# Fitting a nanobody to the charged loops of a phosphohydrolase

This site on a phosphohydrolase from Alphaproteobacteria poses a mixed chemical problem. Arginines and glutamates lie close to leucines and aromatic rings, and loops rich in glycine and proline leave stretches of backbone exposed. A binder has to cover the greasy parts without stranding the charged ones.

The target sequence: MDETQHKRPVPAAGVICFRGDDVLLIRRGAPPREGEWSLPGGRIEWGERAADAALRELREETGCEGEIVGLVDVVDGLLGERHYLLVDYAVRWTSGVPTAGDDAREARFAAPAELAGLGLWSETLRVIEAARALMR

The starting binder, a nanobody of 116 residues: EVQLVESGGGLVQAGGSLGLSCSASGLTFSRYNMGWYRQAPGKQREFVARINIDGNTNYADTVKGRFTISRDNAKNTVYLQMNSLKPEDTAVYYCSSYDFDDDAYWGQGTLVTVSS

Co-folded model of the target and the binder:
């Protein structure tokens, strides 16, 4: 029996990184999610603090550095047969030019007016706005 | 066993329209994002359209304004309405379903041929 099918939620960290009013997004480069926009983020590794995972994923996926402003929310990502606990942090951009990591086609800051047209998950849109409120 | 079965492909003249459908079984359909990809002879498979679980859509630039993706969760079916077809749209069209881990199910494809 393959133990990778264990029924426990997977902890992951998400990054809502702002430069001014613009939010940092990545675009997937390969099927099945080719062209899909999402927030930077990924699994929290064993022994890793959630905030450290958020900043690590920010660097790995976009080449950007940032400062944690605060915890936005813990979101249940229930997609397909997966259950992710997404620990989302609001982050202020401090340095770096967005450069797509190995798994992404594109990394860039998106203006608020663009967000509705990118096909983002409704929860992603919600947490972006919640994070924006924290940035004051 | 998860199965995705495309239908609706065929021969159509340029400027015409064609509707594709993809029936899904063996999965909880409402929990999956769904997409359409296409592959022309000698080319890489390319993204066409996607619709997520809350109904938001995204399209490749080459099909925006001409193609419409929709889903009917009660029928476990995703659709692709293709209008103003061009010879460049000739390809095998594949339905996909996927989750956060990039695990995907794919259909066998349906051929669309657009004659000039």
């Amino acid at each position: 029996m393959d133990e990778t099918q264990h029924k426990r939620p997977v902890p992951a960290a998400g990054v809502i990184c702002f430069r001014g009013d613009d939010v940092l997004l990545i675009r997937r480069g390969a099927p099945p999610r080719e062209g899909e926009w999402s927030l930077p983020g990924g699994r929290i590794e064993w022994g890793e603090r959630a905030a450290d995972a958020a900043l690590r994923e920010l660097r790995e996926e976009t080449g950007c550095e940032g400062e944690i402003v605060g915890l936005v929310d813990v979101v249940d990502g229930l997609l397909g047969e997966r259950h992710y606990l997404l620990v989302d942090y609001a982050v202020r951009w401090t340095s770096g030019v967005p450069t797509a990591g190995d798994d992404a086609r594109e990394a860039r800051f998106a203006a608020p007016a663009e967000l509705a047209g990118l096909g983002l998950w409704s929860e992603t849109l919600r947490v972006i706005e919640a994070a924006r409120a924290l940035m004051r | 066993e998860v199965q995705l079965v495309e239908s609706g492909g065929g021969l159509v003249q340029a400027g015409g329209s064609l509707g594709l459908s993809c029936s899904a079984s063996g999965l909880t359909f409402s929990r999956y994002n769904m997409g359409w990809y296409r592959q022309a002879p000698g080319k890489q498979r390319e993204f066409v359209a996607r619709i997520n679980i809350d109904g938001n859509t995204n399209y490749a630039d080459t099909v925006k304004g001409r193609f419409t993706i929709s889903r009917d969760n009660a029928k476990n079916t995703v659709y692709l309405q293709m209008n103003s077809l061009k010879p460049e749209d000739t390809a095998v069209y594949y339905c996909s379903s996927y989750d956060f881990d990039d695990d995907a199910y794919w259909g066998q494809g349906t051929l669309v041929t657009v004659s000039s």

Numbering runs sequentially along each chain rather than by an antibody scheme. All structures and binding effects here were computed, and none was measured. Each round changed the running best and was compared with it.

## Round 1: Asp54His/Asp101Asn

The binder's Asp54, in CDR2, hydrogen-bonded to the target's Ser122. Asp101, in CDR3, formed salt bridges with the target's Arg43 and Arg82 and a hydrogen bond with its Tyr84.

Under these changes, predicted binding was far worse, and the starting design stayed. No reliable pose emerged. Asparagine keeps aspartate's shape but drops its charge, a plausible cost beside arginines, though the histidine could also have been responsible.

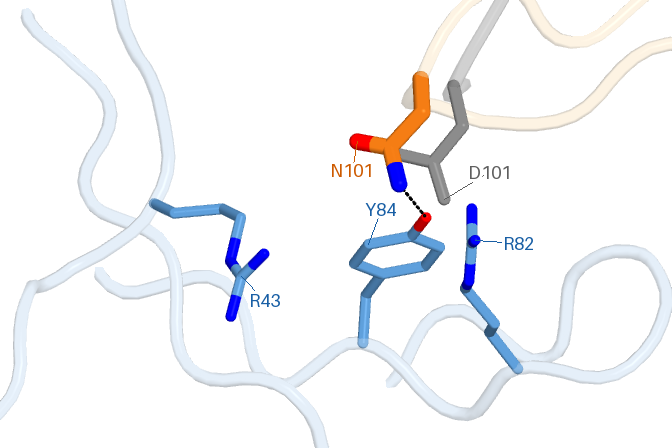
Asp101Asn beside the target's Arg43, Arg82 and Tyr84, with the old side chain gray, the new one orange and target residues blue. Here and below, any dashes link polar atoms that lie close in one sampled model; the text counts only contacts that most of the models share.

## Round 2: Tyr32His/Asn56Thr

Tyr32, in the binder's CDR1, rested against the target's Gly80. Asn56, in CDR2, lay on the target's Gly119 and hydrogen-bonded to the backbone of Leu120.

The variant lost a great deal of predicted affinity and was dropped. It could not be placed confidently on the target. A smaller ring may cover the glycine less well, and threonine may fall short of the backbone that asparagine reached.

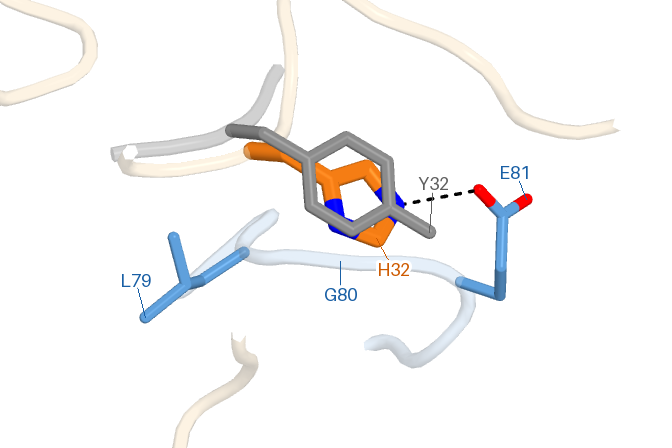
Tyr32His with the target's Leu79, Gly80 and Glu81.

## Round 3: Arg31Tyr/Tyr98Asp

The binder's Arg31, in CDR1, hydrogen-bonded to the backbone of the target's Gly80. Tyr98, in CDR3, packed against the target's Pro32 and Arg33 and hydrogen-bonded to Glu36.

Predicted binding moved downward, so the starting design remained. The pose was too uncertain to read. Aspartate would remove a ring from the proline and bring negative charge toward Glu36, although its effect cannot be separated from that of the tyrosine.

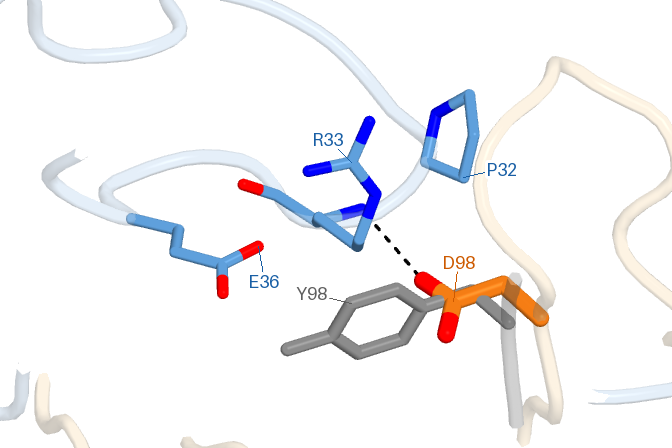
Tyr98Asp with the target's Pro32, Arg33 and Glu36.

## Round 4: Thr28His/Tyr98Trp/Asp102Glu

The binder's Thr28, in CDR1, had no steady partner. Tyr98 lay on the target's Pro32 and Arg33 and bonded to Glu36, while Asp102, in CDR3, touched Pro32 and formed a salt bridge with Arg33.

With these changes, modelled binding was better, and the variant became the running best. His28 hydrogen-bonded to the target's Glu81, as did the binder's Tyr32. Trp98 kept the tyrosine's contacts, since indole also offers a flat face and a hydrogen-bond donor. Glu102 paired with the target's Arg28 instead of Arg33. The new grip on Glu81 is an appealing explanation, but no change was tested alone.

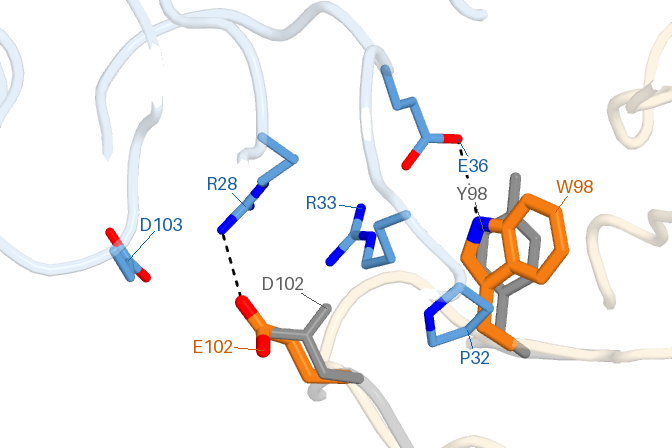
Tyr98Trp and Asp102Glu near the target's Arg28, Pro32, Arg33 and Glu36.

## Round 5: Trp98Phe/Asp103Asn

The binder's Trp98 covered the target's Pro32 and Arg33 and bonded to Glu36. Asp103, in CDR3, formed a salt bridge with the target's Arg82.

The variant kept about the same predicted affinity and did not replace the running best. Phe98 retained the packing but had no donor for Glu36, and Asn103 only grazed Pro32. The pose shifted: the binder's His28 left Glu81, while its Asn33 and Phe47 picked up the target's Leu79 and Glu34, perhaps offsetting the losses.

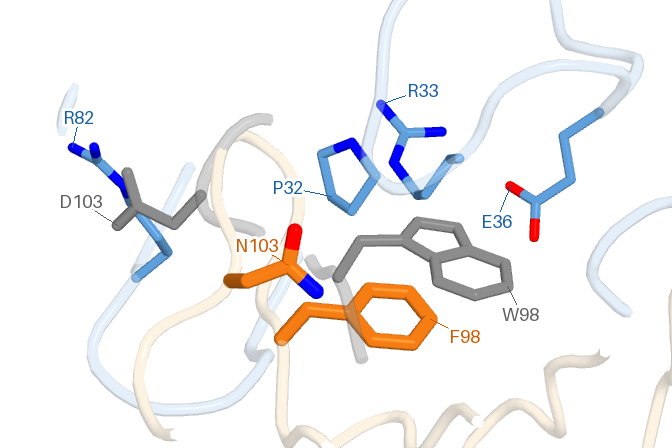
Trp98Phe and Asp103Asn with the target's Pro32, Arg33, Glu36 and Arg82.

## Round 6: Leu27Val/Asp101Asn

Leu27, in the binder's CDR1, just brushed the target's Glu81. Asp101 still paired with the target's Arg43 and Arg82 and sat against Tyr84.

The computed trend in binding was steeply downward, and the pair was discarded. No dependable pose was found. Asp101Asn had now fared badly with different companions, this time one at the fringe of the interface, which suggests that the charge at 101 mattered.

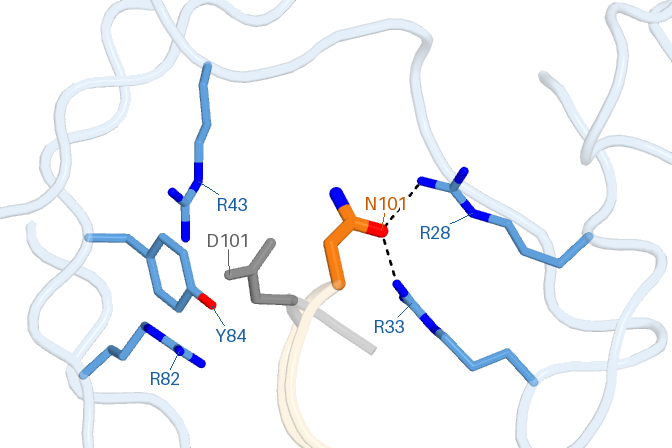
Asp101Asn among the target's Arg28, Arg33, Arg43, Arg82 and Tyr84.

## Round 7: Tyr32Asn/Asn52Met

The binder's Tyr32 packed on the target's Gly80 and Glu81 and hydrogen-bonded to the latter. Asn52, in CDR2, bonded to the backbone of the target's Gly119.

Under this pair, binding was predicted to be far worse, and neither change was kept. The model settled on no clear pose. As in round 2, a shorter side chain had replaced Tyr32, hinting that its ring and reach were useful, though methionine's part remained unknown.

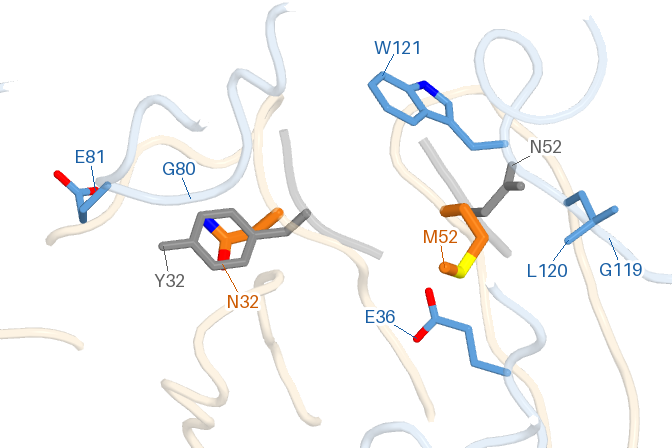
Tyr32Asn and Asn52Met with the target's Gly80, Glu81, Gly119 and Trp121.

## Round 8: Arg31His/Asp54His

The binder's Arg31 lay along the target's Leu78, Leu79 and Gly80, with a backbone-to-backbone hydrogen bond to the glycine. Asp54 held the side chain and backbone of the target's Ser122.

This variant lost much of its expected affinity, leaving the running best unchanged. There was no trustworthy pose to inspect. Ser122 lies in a helix, and a small carboxylate may accept its hydrogen bonds better than a bulkier imidazole. The ring at 31 may have hurt too.

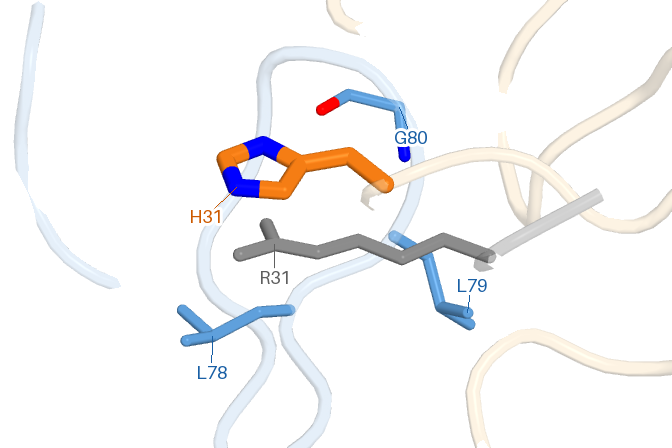
Arg31His beside the target's Leu78, Leu79 and Gly80.

## Round 9: Arg31Trp/Glu102Gln

The binder's Arg31 again started against the target's Leu78, Leu79 and Gly80, and Glu102 was paired with the target's Arg28.

Predicted binding fell sharply, and the variant was set aside. Its placement was uncertain. Glutamine cannot form a salt bridge, and every aromatic residue tried at 31 had appeared in a losing design, so that spot may prefer a slender, flexible chain.

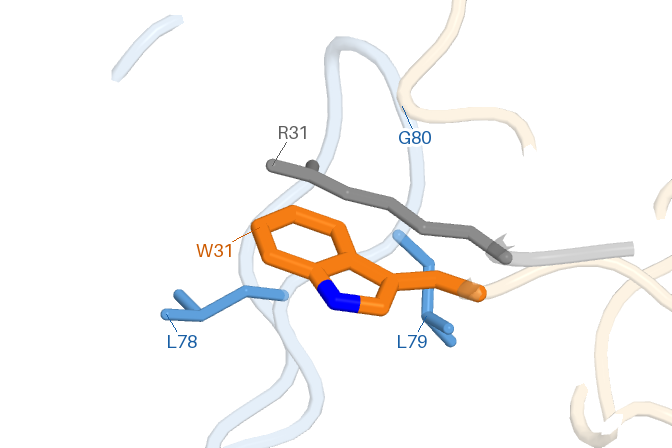
Arg31Trp beside the target's Leu78, Leu79 and Gly80.

## Round 10: Trp98Tyr/Phe100Leu

The binder's Trp98 engaged the target's Pro32, Arg33 and Glu36. Phe100, in CDR3, nestled among the target's Leu79, Tyr84 and Leu86, with its backbone bonded to Arg33.

With these changes, computed binding was worse, and the running best stood. Tyr98 kept the packing but missed Glu36. Leu100 kept its other partners but no longer reached Leu86. Since phenylalanine at 98 had also missed Glu36 in a variant that held level, the less completely filled pocket at 100 is the likelier cause.

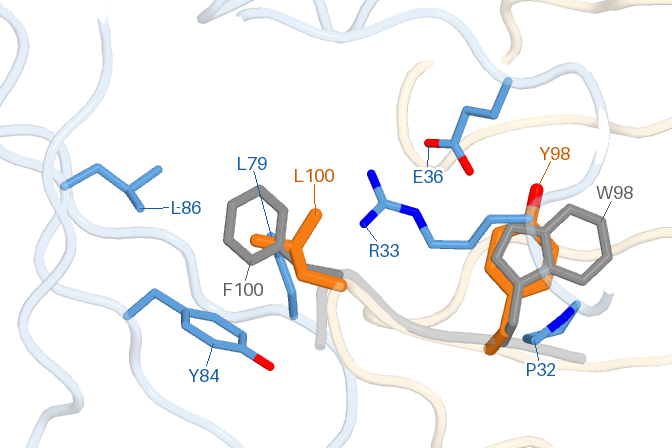
Phe100Leu and Trp98Tyr with the target's Pro32, Arg33, Glu36, Leu79, Tyr84 and Leu86.

## Round 11: Asp99Ala/Asp103Asn

Asp99 and Asp103, both in the binder's CDR3, formed salt bridges with the target's Arg82. Asp99 also touched Gly80.

The variant gained predicted affinity and became the running best. Ala99 packed on the target's Leu79, and Asn103 had no steady contact. The binder's Asp101 gained a hydrogen bond to Tyr84, and its Tyr32 gained one to the backbone of Glu81. Several carboxylates had crowded around one arginine, so thinning them may have eased repulsion and the cost of shedding water, while a methyl group suited the leucine.

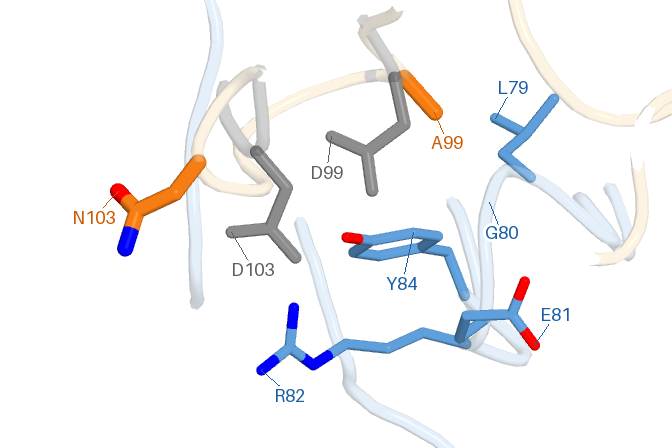
Asp99Ala and Asp103Asn near the target's Leu79, Gly80, Glu81, Arg82 and Tyr84.

## Round 12: Leu27Ser/Arg31Gln

The binder's Leu27 made only glancing contact with the target's Glu81, while Arg31 ran along Leu78, Leu79 and Gly80.

The predicted direction for binding was downward, so neither change was carried forward. Gln31 preserved arginine's contacts and added a hydrogen bond to Gly80's backbone, while Ser27 had no steady partner. However, the binder's His28 lost its hydrogen bonds to Glu81, and Tyr32 lost its bond to that residue's backbone. A looser hold by CDR1 may explain the decline.

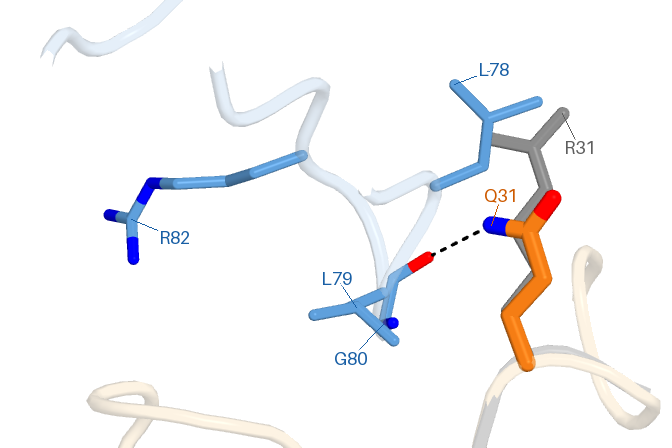
Arg31Gln with the target's Leu78, Leu79, Gly80 and Arg82.

## Round 13: Leu27Gly/Phe100Tyr

The binder's Leu27 still only skimmed the target's Glu81. Phe100 now packed against the target's Ala12, Leu79, Tyr84 and Leu86 and bonded to Arg33 through its backbone.

Under these changes, predicted binding was better, making this the running best. Tyr100 kept the same partners, with no new hydrogen bond from its hydroxyl, and Gly27 stayed marginal. The binder's Trp98 added packing against the target's Glu36. These small differences do not clearly explain the gain or assign it to either change.

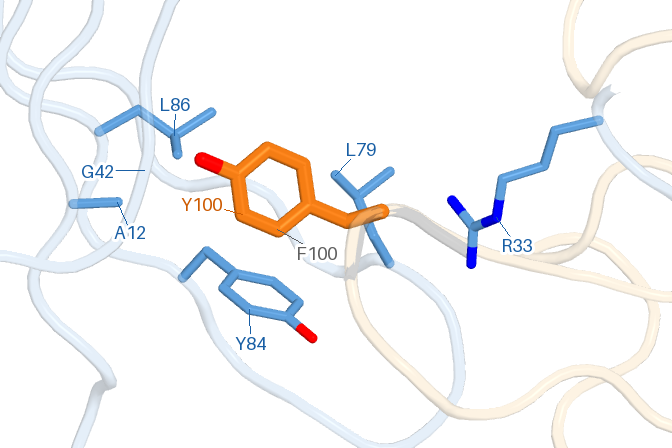
Phe100Tyr among the target's Ala12, Arg33, Gly42, Leu79, Tyr84 and Leu86.

## Round 14: Tyr100Ala/Ala104Thr

The binder's Tyr100 occupied the pocket lined by the target's Ala12, Leu79, Tyr84 and Leu86. Ala104, in CDR3, touched the target's Pro32.

The variant lost modelled affinity and was not kept. Thr104 still met Pro32. Ala100 retained the backbone bond to Arg33 but packed only on Tyr84, and the binder's Asp101 swapped Arg43 and Tyr84 for the target's Arg28 and Arg33. The ring probably both filled the pocket and positioned its neighbor.

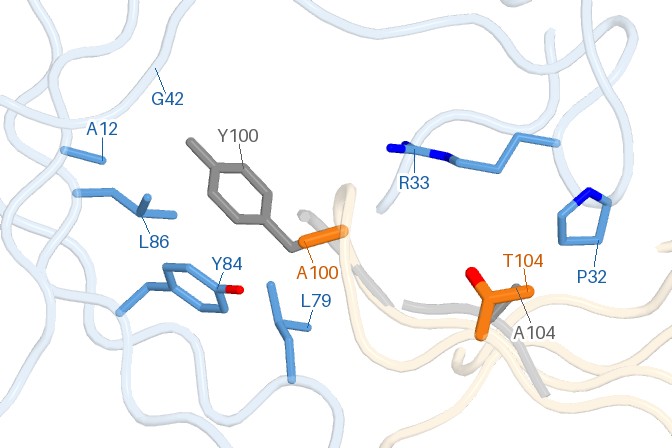
Tyr100Ala and Ala104Thr with the target's Ala12, Pro32, Arg33, Leu79, Tyr84 and Leu86.

## Round 15: Trp98Glu/Tyr100Val

The binder's Trp98 lay against the target's Pro32, Arg33 and Glu36, hydrogen-bonding to the last. Tyr100 filled the pocket by the target's Leu79 and Leu86.

Computed binding went far downward, and the running best stayed. Glu98 touched Pro32 and Arg33 but lost Glu36, which it would be expected to repel. Val100 packed only on Arg33 and Tyr84, and the binder's framework Tyr37 came off Pro32. Removing both rings seems to have loosened the center of the interface.

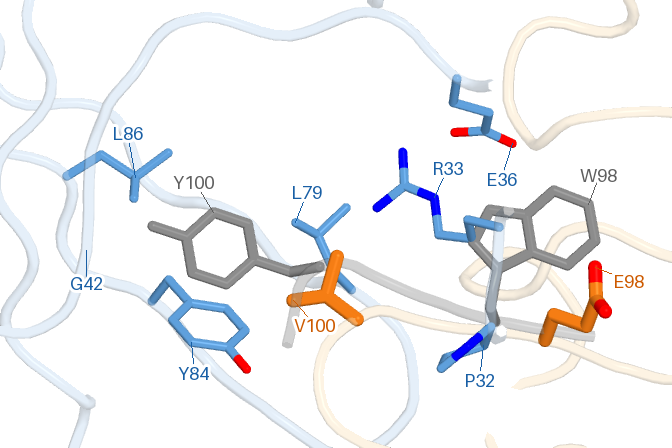
Tyr100Val and Trp98Glu with the target's Pro32, Arg33, Glu36, Leu79, Tyr84 and Leu86.

## Round 16: Asn52Ile/Ser96Pro

The binder's Asn52 hydrogen-bonded to the backbone of the target's Gly119. Ser96, at the base of CDR3, lightly touched the target's Pro32.

The variant's predicted affinity was about unchanged, and it was not adopted. Ile52 gave up the hydrogen bond and only brushed the target's Glu36, Gly119, Leu120 and Trp121. Pro96 packed on Pro32, and the binder's Asn56 bonded to Leu120's backbone. Modest gains and losses may have cancelled.

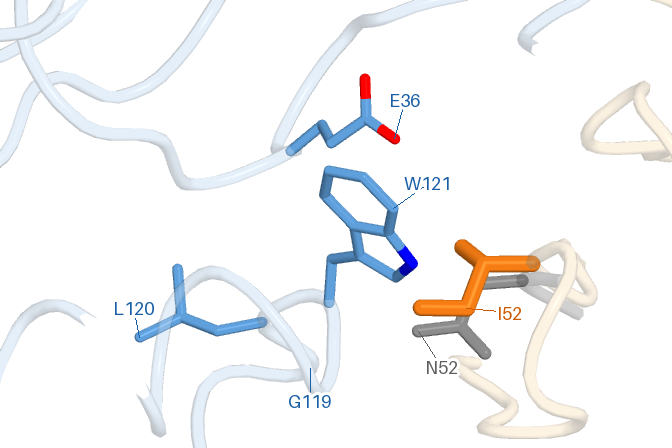
Asn52Ile near the target's Glu36, Gly119, Leu120 and Trp121.

## What this target wants from a binder

The best design overall came from round 13 and carried Leu27Gly/Thr28His/Tyr98Trp/Asp99Ala/Phe100Tyr/Asp102Glu/Asp103Asn. It was predicted to bind far better than the start, with a confidently modelled interface.

Its sequence: EVQLVESGGGLVQAGGSLGLSCSASGGHFSRYNMGWYRQAPGKQREFVARINIDGNTNYADTVKGRFTISRDNAKNTVYLQMNSLKPEDTAVYYCSSWAYDENAYWGQGTLVTVSS

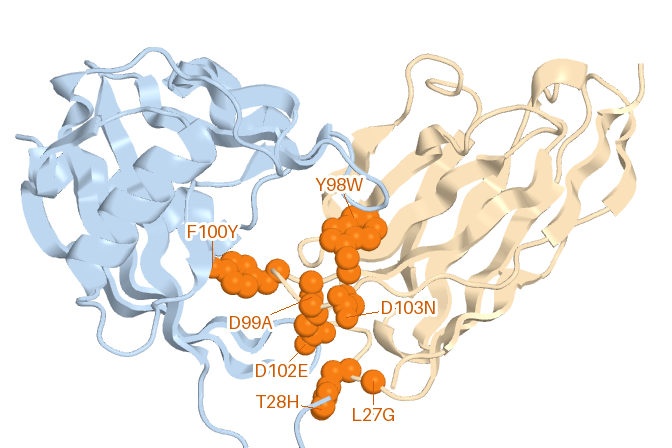
The final complex, with the target pale blue, the binder pale orange and side chains that differ from the start as orange spheres.

Because changes were always made in groups, preferences at single positions remain inferences. In the binder's CDR3, the predictions favor an aromatic ring at 98, against the target's Pro32 and Arg33, and another at 100, reaching Ala12, Leu79, Tyr84 and Leu86. They favor aspartate at 101, facing the target's Arg43 and Tyr84, but neutral residues at 99 and 103. The binder's Glu102 finished against the target's Gly80 to Arg82 stretch, with no salt bridge.

Elsewhere in the binder, the predictions favor hydrogen-bond donors for the target's Glu81, supplied by His28 and Tyr32, a flexible Arg31 along Leu78 to Gly80, and Asp54 at Ser122. The framework's Tyr37 and Trp106 covered the target's Pro31 and Pro32 but were never varied, while the binder's positions 52 and 96 showed some tolerance.

The predictions argue against rings at binder position 31, smaller residues at 32, histidine at 54, acids at 98, aliphatic side chains at 100 and a neutral 101. Despite this site's arginines, they favor one well-placed carboxylate beside well-packed rings over a crowd of salt bridges.